Q: The target is a single-stranded DNA-binding protein from Bacilli: MINNVVLVGRLTKDPDIRNTQQGTTIASFTLAVNRNFKDQNGKREADFINCVAWRKTAELIENHVSKGQQIGVVGRVQTRSYDNQQGQKVFVTEIVVNELQFLESKGNRNQNNNQSNTDFSDPFGGTSIDISDDDLPFV

The starting design is a 66-residue minibinder: DGHERAVMRRLLRYAIRLFKAAERYGEPDRALQAEMVRWARDNGYEIPTFSPDSEALAMTVRRRPQ

Predicted complex (target, then binder):
């Protein structure tokens, strides 16, 4: 059946940006997704989720997203394997991002920094960008 | 598939609203979470990982069996 994952979290470090020989942009990043349940000691744990994006989604990430920034994504779980240089099979589980939203104007530092430039508070204004339209037509 | 895409976009908006509410109030917005789960069911999906004691910051969404 179709497998969809919705995540909201912060990047643990700047995304890793690559380009194929044909110029396709690939962004790899890890989201820290907080669990809000507290254990007996009142501590929160986080899950670290590997994500990959292609083409237009990857370009948006390259241009707008950096370490510590909050984003929301919809994607699919992909499990793959490859043989490393030592001949060992390595299994990788990651989320292939289909939809992306920047979390918001206020969390984008603009509100916290007393910013007057409202264009950055919501990267695409009041119009939600359907980023998958830009990604879907060519896949 | 346009229905699935529309549902996922709406659920992402719910997840963002839940995240912002938890940051602002320091606790889960259980009414909003229940609204999200109910809306998903009404549109043919379920969210098996809903928990009253956790934020809906990571959730699996799948089509309801039938």
């Amino acid at each position: 059946m179709i497998n969809n994952v919705v995540l909201v979290g912060r990047l643990t470090k700047d995304p890793d940006i690559r380009n194929t020989q044909q110029g396709t942009t690939i962004a790899s990043f890890t989201l820290a997704v907080n669990r809000n349940f507290k254990d007996q000691n009142g501590k929160r744990e986080a899950d670290f989720i590997n994500c990959v994006a292609w083409r237009k989604t990857a370009e948006l990430i390259e241009n707008h997203v950096s370490k510590g920034q909050q984003i929301g994504v919809v994607g699919r779980v992909q499990t793959r394997s490859y043989d490393n240089q030592q001949g060992q099979k390595v299994f990788v589980t990651e989320i292939v991002v289909n939809e992306l939203q920047f979390l918001e104007s206020k969390g984008n530092r603009n509100q916290n920094n007393n910013q007057s430039n409202t264009d950055f508070s919501d990267p695409f204004g009041g119009t939600s960008i359907d980023i998958s339209d830009d990604d879907l037509p060519f896949v | 598939d346009g229905h699935e895409r529309a549902v996922m976009r709406r659920l992402l908006r719910y997840a963002i609203r839940l995240f912002k509410a938890a940051e602002r109030y320091g606790e889960p917005d259980r009414a909003l979470q229940a609204e999200m789960v109910r809306w998903a069911r009404d549109n043919g999906y379920e969210i098996p990982t809903f928990s009253p004691d956790s934020e809906a910051l990571a959730m699996t969404v799948r089509r309801r069996p039938q």

How does it sit?

A: All structures and outcomes here are computed predictions, not laboratory measurements. The binder's second strand pairs with the target, Leu57, Met59 and Val61 making backbone hydrogen bonds to target Val8, Val6 and Asn4. Its first helix lays Met8, Leu12, Ile16 and Phe19 across a largely hydrophobic sheet, with salt bridges from Glu4 to target Arg76 and from Arg5 and Arg9 to target Glu99.

Q: What does changing the binder by Arg9Val/Leu12Met/Glu23Asp do?

A: It is predicted to be damaging. On the first helix, Arg9 pairs with target Glu99, Leu12 covers the sheet around target Val74, and Glu23 hydrogen-bonds to target Gln70. Valine cannot form a salt bridge, but the variant has no reliable placement, so the cause is uncertain.

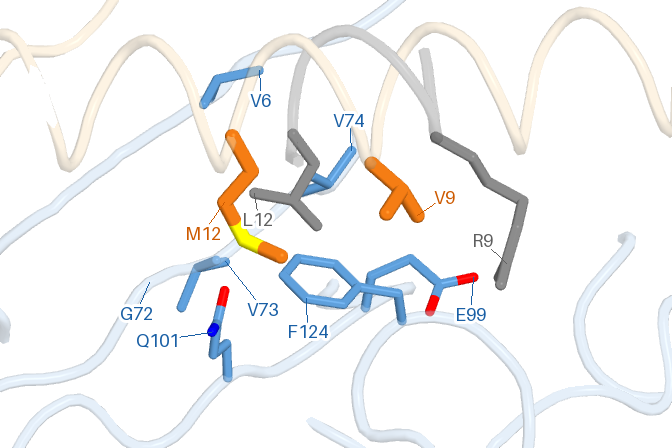
Leu12Met and Arg9Val near target Val74 and Glu99, with old side chains gray, new ones orange and target residues blue. These views use one predicted model apiece and draw its polar contacts as dashes; the discussion ignores those that don't recur across predictions.

Q: And Glu4Thr/Leu12Val/Arg62Met?

A: This is expected to hurt badly, leaving no clear binding mode. Threonine lacks the charge to pair with target Arg76, and valine may reach the sheet less well than leucine. Loop residue Arg62 only grazes target Ile2 beforehand.

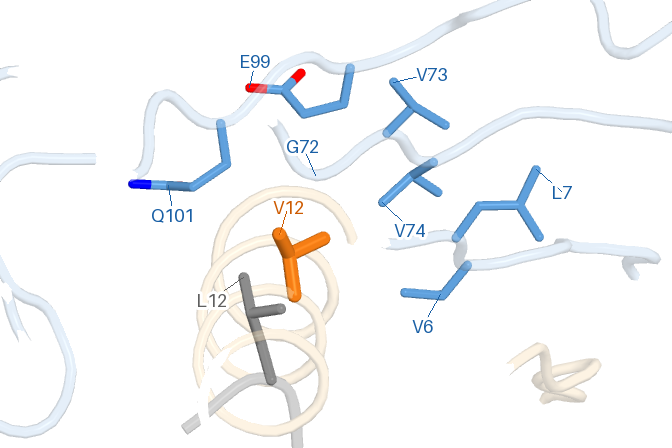
Leu12Val beside target Val6, Gly72, Val73 and Val74.

Q: What about Arg5His/Phe19Ile/Glu55His/Met59Tyr?

A: It is expected to reduce affinity, and the new contacts are uncertain. Losing Arg5's salt bridge could matter, as could reshaping Phe19 against target Val8 and Leu103, or Met59 against target Val6.

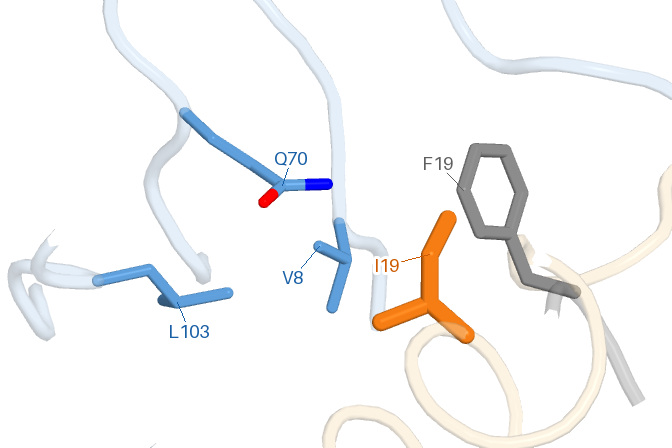
Phe19Ile among target Val8, Gln70 and Leu103.

Q: How does Glu4Phe/Ile16Pro/Glu55Ile fare?

A: It is predicted to be very damaging, with no dependable docking. Proline probably disrupts the helix where Ile16 meets target Gln101 and Leu103, and phenylalanine cannot reproduce Glu4's polar bonds.

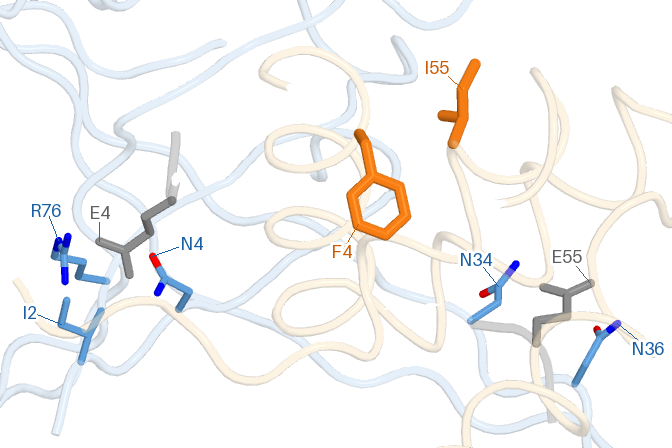
Glu4Phe and Glu55Ile, overlaid on the earlier pose, with target Asn4, Asn36 and Arg76.

Q: What happens with Arg5Trp/Leu12Met/Asp53Leu?

A: This is expected to hurt, and the binder's position is unresolved. It removes a charged partner of target Glu99 and alters Asp53, on the first strand near target Asn36. Both rounds containing Leu12Met do worse, though neither isolates it.

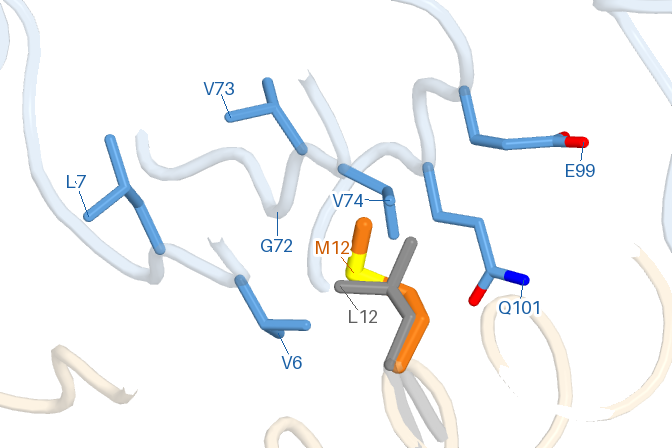
Leu12Met, overlaid on the earlier pose, near target Val6 and Val74.

Q: And Glu55Ser/Ala58Lys?

A: The pair is predicted to be advantageous and is carried forward. On the second strand, Ala58 makes only glancing contact, whereas lysine lies against target Leu7 and forms a salt bridge with target Asp47. That may explain the gain, though loop residue Ser55, skimming target Asn34 to Asn36, could contribute.

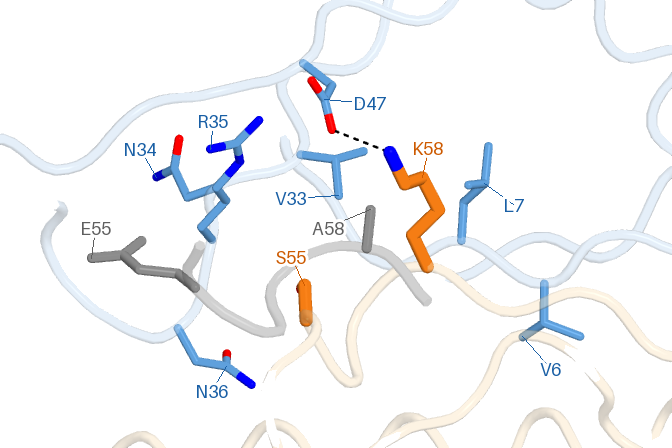
Ala58Lys and Glu55Ser with target Leu7, Asn34 and Asp47.

Q: What does Arg62Lys/Arg63Tyr do to that design?

A: It is expected to reduce affinity. Loop residue Arg62 rests on target Met1, while lysine merely brushes target Ile2 and Asn3. Position 63 has no lasting contact either way. Binder Glu4 also loses its salt bridge, which may add to the cost.

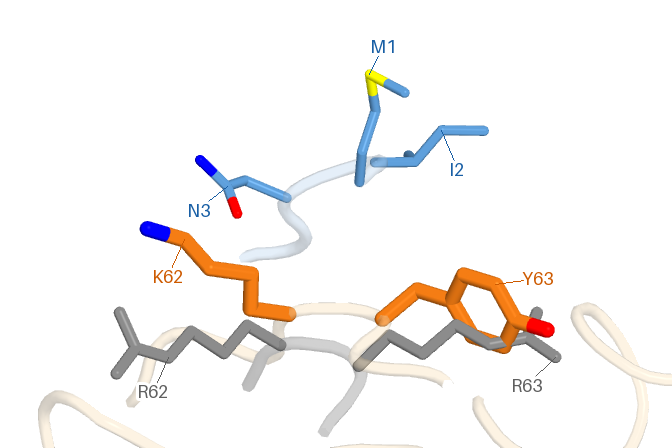
Arg62Lys and Arg63Tyr with target Met1, Ile2 and Asn3.

Q: How about Lys20Leu/Thr60Phe/Val61Ser?

A: A large reduction in affinity is expected, with no trustworthy pose. Beforehand, Thr60 contacts target Ile2 and Val61 pairs with target Asn4. Serine can make the same backbone bond but favors strands less than valine, so the pairing may fray.

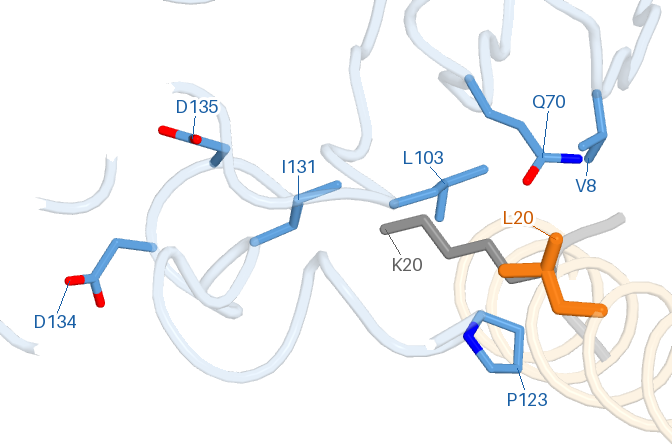
Lys20Leu with target Val8, Gln70 and Leu103.

Q: And Arg13Lys/Ala15Leu/Ala22Gln/Glu27Asp?

A: This is predicted to be highly damaging. The original residues touch the target lightly at most, and the variant cannot be placed reliably, so contacts do not explain it. Leucine might crowd Ala15's spot by target Val6 and Val8.

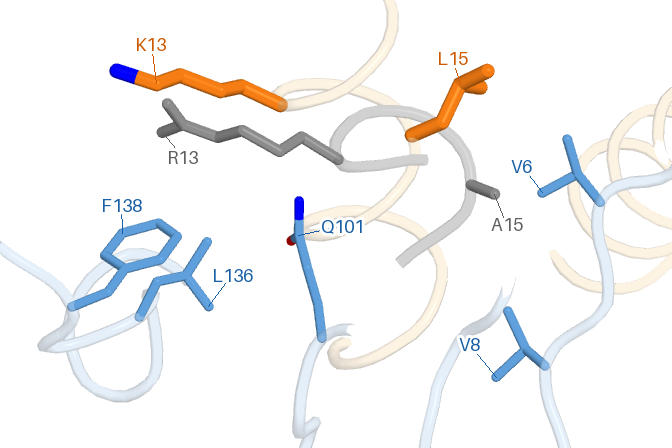
Arg13Lys and Ala15Leu, overlaid on the earlier pose, with target Val6, Val8 and Gln101.

Q: What comes of Glu4Pro/Phe19Gly/Lys20Arg/Lys58Gln?

A: It is expected to hurt severely, and no convincing complex emerges. The charges that pair with target Arg76 and Asp47 disappear, as does the ring covering target Val8 and Leu103. Glycine may also loosen the helix.

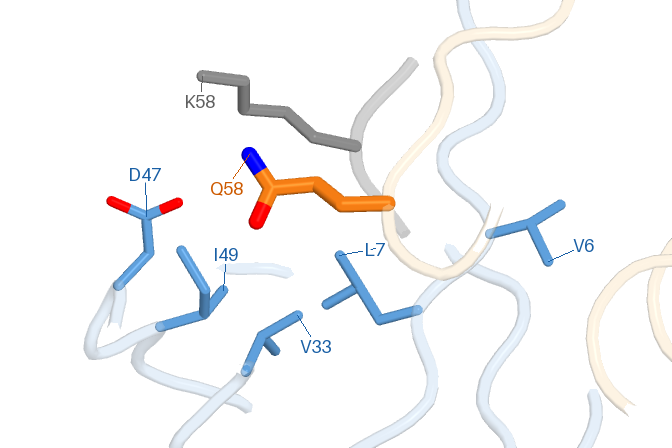
Lys58Gln beside target Leu7 and Asp47.

Q: What about Pro52Ile/Lys58Ala/Arg62Glu?

A: This is expected to enhance affinity and becomes the best design so far. The binder shifts, Glu62 meets target Asn3 where arginine met target Met1, and Ala58 gives up the bridge to target Asp47, which is therefore dispensable here. Ile52 makes no stable target contact, but replacing proline may improve the first strand.

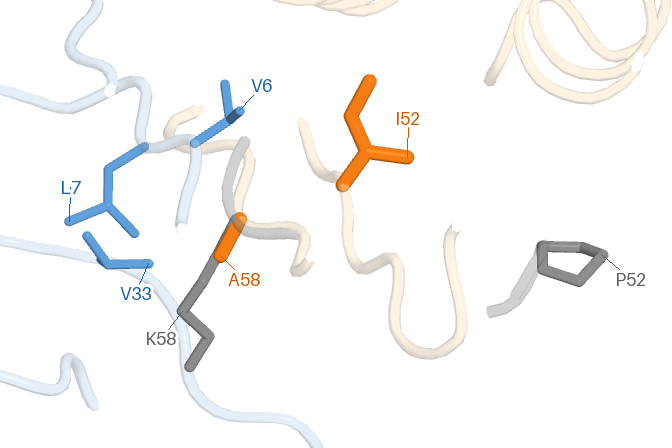
Lys58Ala and Pro52Ile, with the old binder overlaid on the new pose, and target Val6, Leu7 and Val33.

Q: And Ser51Leu/Leu57Val?

A: The pair is predicted to be damaging. Leu51 sits against target Arg35 and Asn36, where serine hardly engages, and Val57 keeps the backbone bond and packing with target Val8. However, the binder moves and Leu12 loses target Glu99 and Leu100, perhaps outweighing the added contact.

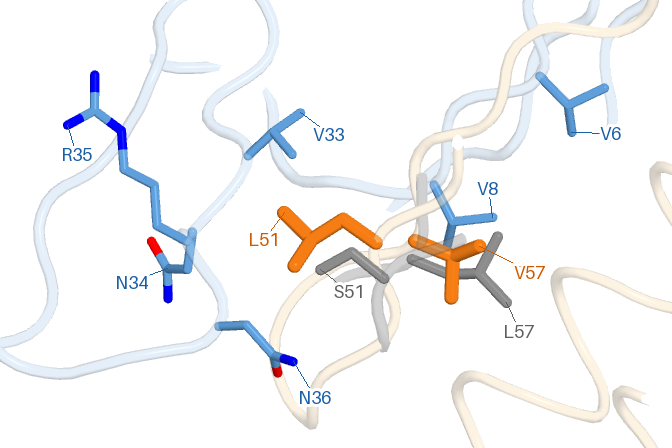
Leu57Val and Ser51Leu with target Val8, Arg35 and Asn36.

Q: How does Arg5Lys/Arg13Gln/Phe19Leu do?

A: It is expected to hurt. Lys5 gains a salt bridge to target Asp134, but Leu19 keeps only target Val8, losing the ring's reach to Gln70 and Leu103. Binder Arg9 and Leu12 also lose some packing, suggesting a less well seated helix.

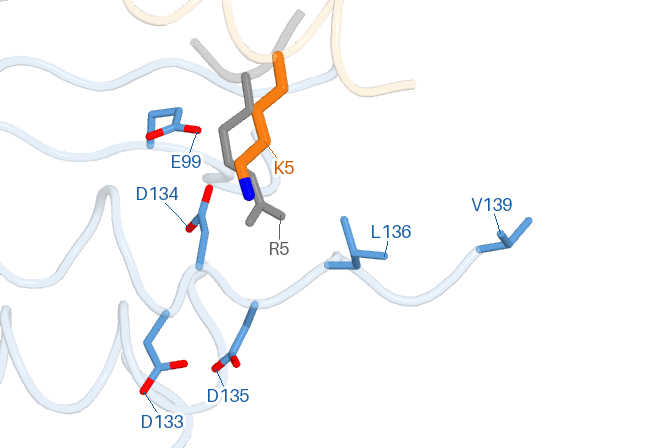
Arg5Lys with target Glu99, Asp133 and Asp134.

Q: What of Glu4Asn/Met8Glu/Asp53Ala/Thr60Val?

A: This is expected to reduce affinity sharply, leaving the pose in doubt. Glutamate brings a charge to where Met8 covers target Val74, probably a poor match. The changes also remove the acids that pair Glu4 with target Arg76 and Asp53 with target Arg44 and Asn34.

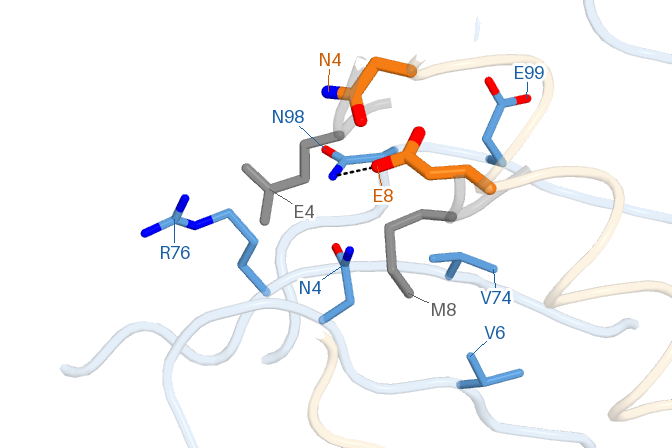
Met8Glu and Glu4Asn near target Asn4, Val74 and Arg76.

Q: And Ala22Met/Glu23Gln/Ser55Ile/Glu62Arg?

A: The set is expected to help and is kept. Ile55 settles against target Asn34, where serine makes only faint contacts nearby, so added packing may be the reason. Met22 has no persistent target contact, Gln23 and Arg62 touch only lightly, and Phe19 loses its packing with target Gln70.

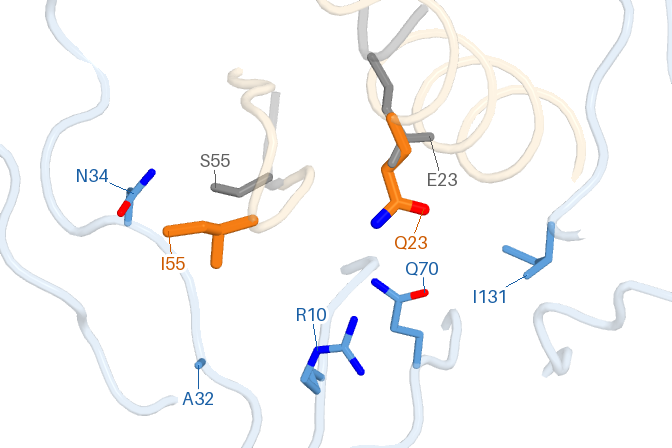
Ser55Ile and Glu23Gln with target Asn34 and Gln70.

Q: What does Lys20Leu/Tyr45Phe/Ala56Thr/Thr60Phe do?

A: It is predicted to be strongly damaging. Thr56 adds a hydrogen bond to the backbone of target Asn34, and Phe60 leans on target Val5. But the pose changes, position 20 trades target Leu103 for Leu136, and Leu12 loses target Val73. Bulkier strand residues may unseat the helix.

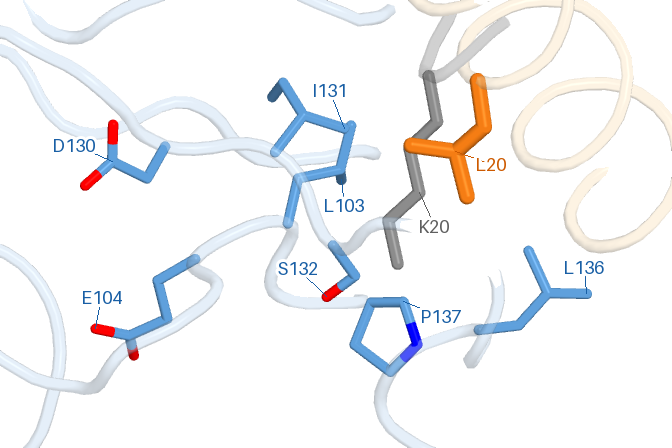
Lys20Leu with target Leu103 and Leu136.

Q: How about Arg9Val/Leu32Ile/Asp53Gly/Ala56Arg?

A: This is expected to hurt greatly. Val9 still contacts target Glu99 and Arg56 extends to target Asn34, but Gly53 loses aspartate's hydrogen bond to that asparagine and may weaken the first strand. The binder shifts, parting Leu12 from target Glu99 and Lys20 from target Leu103.

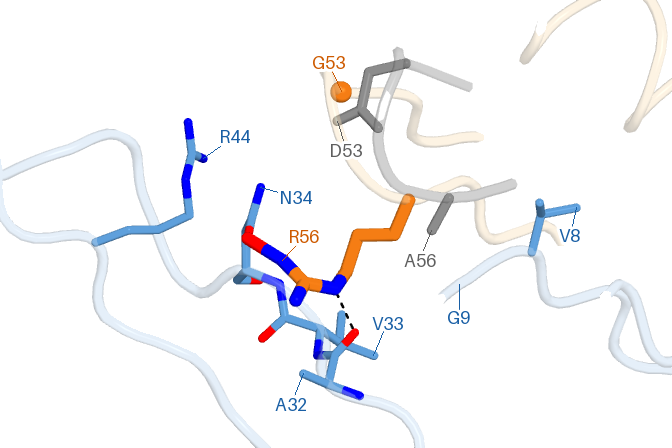
Ala56Arg and Asp53Gly with target Val33, Asn34 and Arg44.

Q: Which design is best overall?

A: The one carrying Ala22Met/Glu23Gln/Pro52Ile/Glu55Ile, with positions 58 and 62 back at their starting residues. It is predicted to be far better than the start, with a confidently modelled interface: DGHERAVMRRLLRYAIRLFKAMQRYGEPDRALQAEMVRWARDNGYEIPTFSIDSIALAMTVRRRPQ

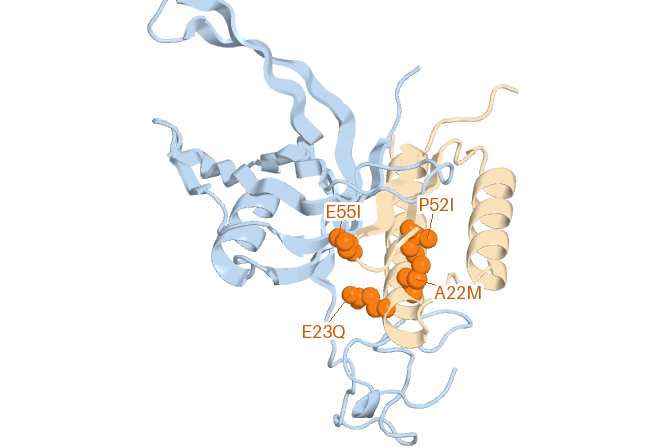
The final complex, with the target pale blue, the binder pale orange and side chains that differ from the start as orange spheres.

Q: What does this target want from a binder?

A: The predictions favor a paired strand beside a well seated helix. Binder Leu57, Met59 and Val61 supply backbone bonds to target Val8, Val6 and Asn4. Hydrophobic Met8, Leu12 and Ile16 and aromatic Phe19 cover the sheet around target Val74, Leu103 and Val8, with Lys20 also reaching Leu103. At the edges, they favor an acid at binder position 4 for target Arg76, arginines at 5 and 9 for target Glu99, and Asp53 and Ile55 against target Asn34.

They disfavor sets that put proline or glycine in the contact helix, charge position 8, shrink Leu12 or Phe19, or enlarge Ala15, Ala56 or Thr60. Because the changes come in groups, each preference is an inference, but extra contacts repeatedly fail to help when the helix loses packing around Leu12.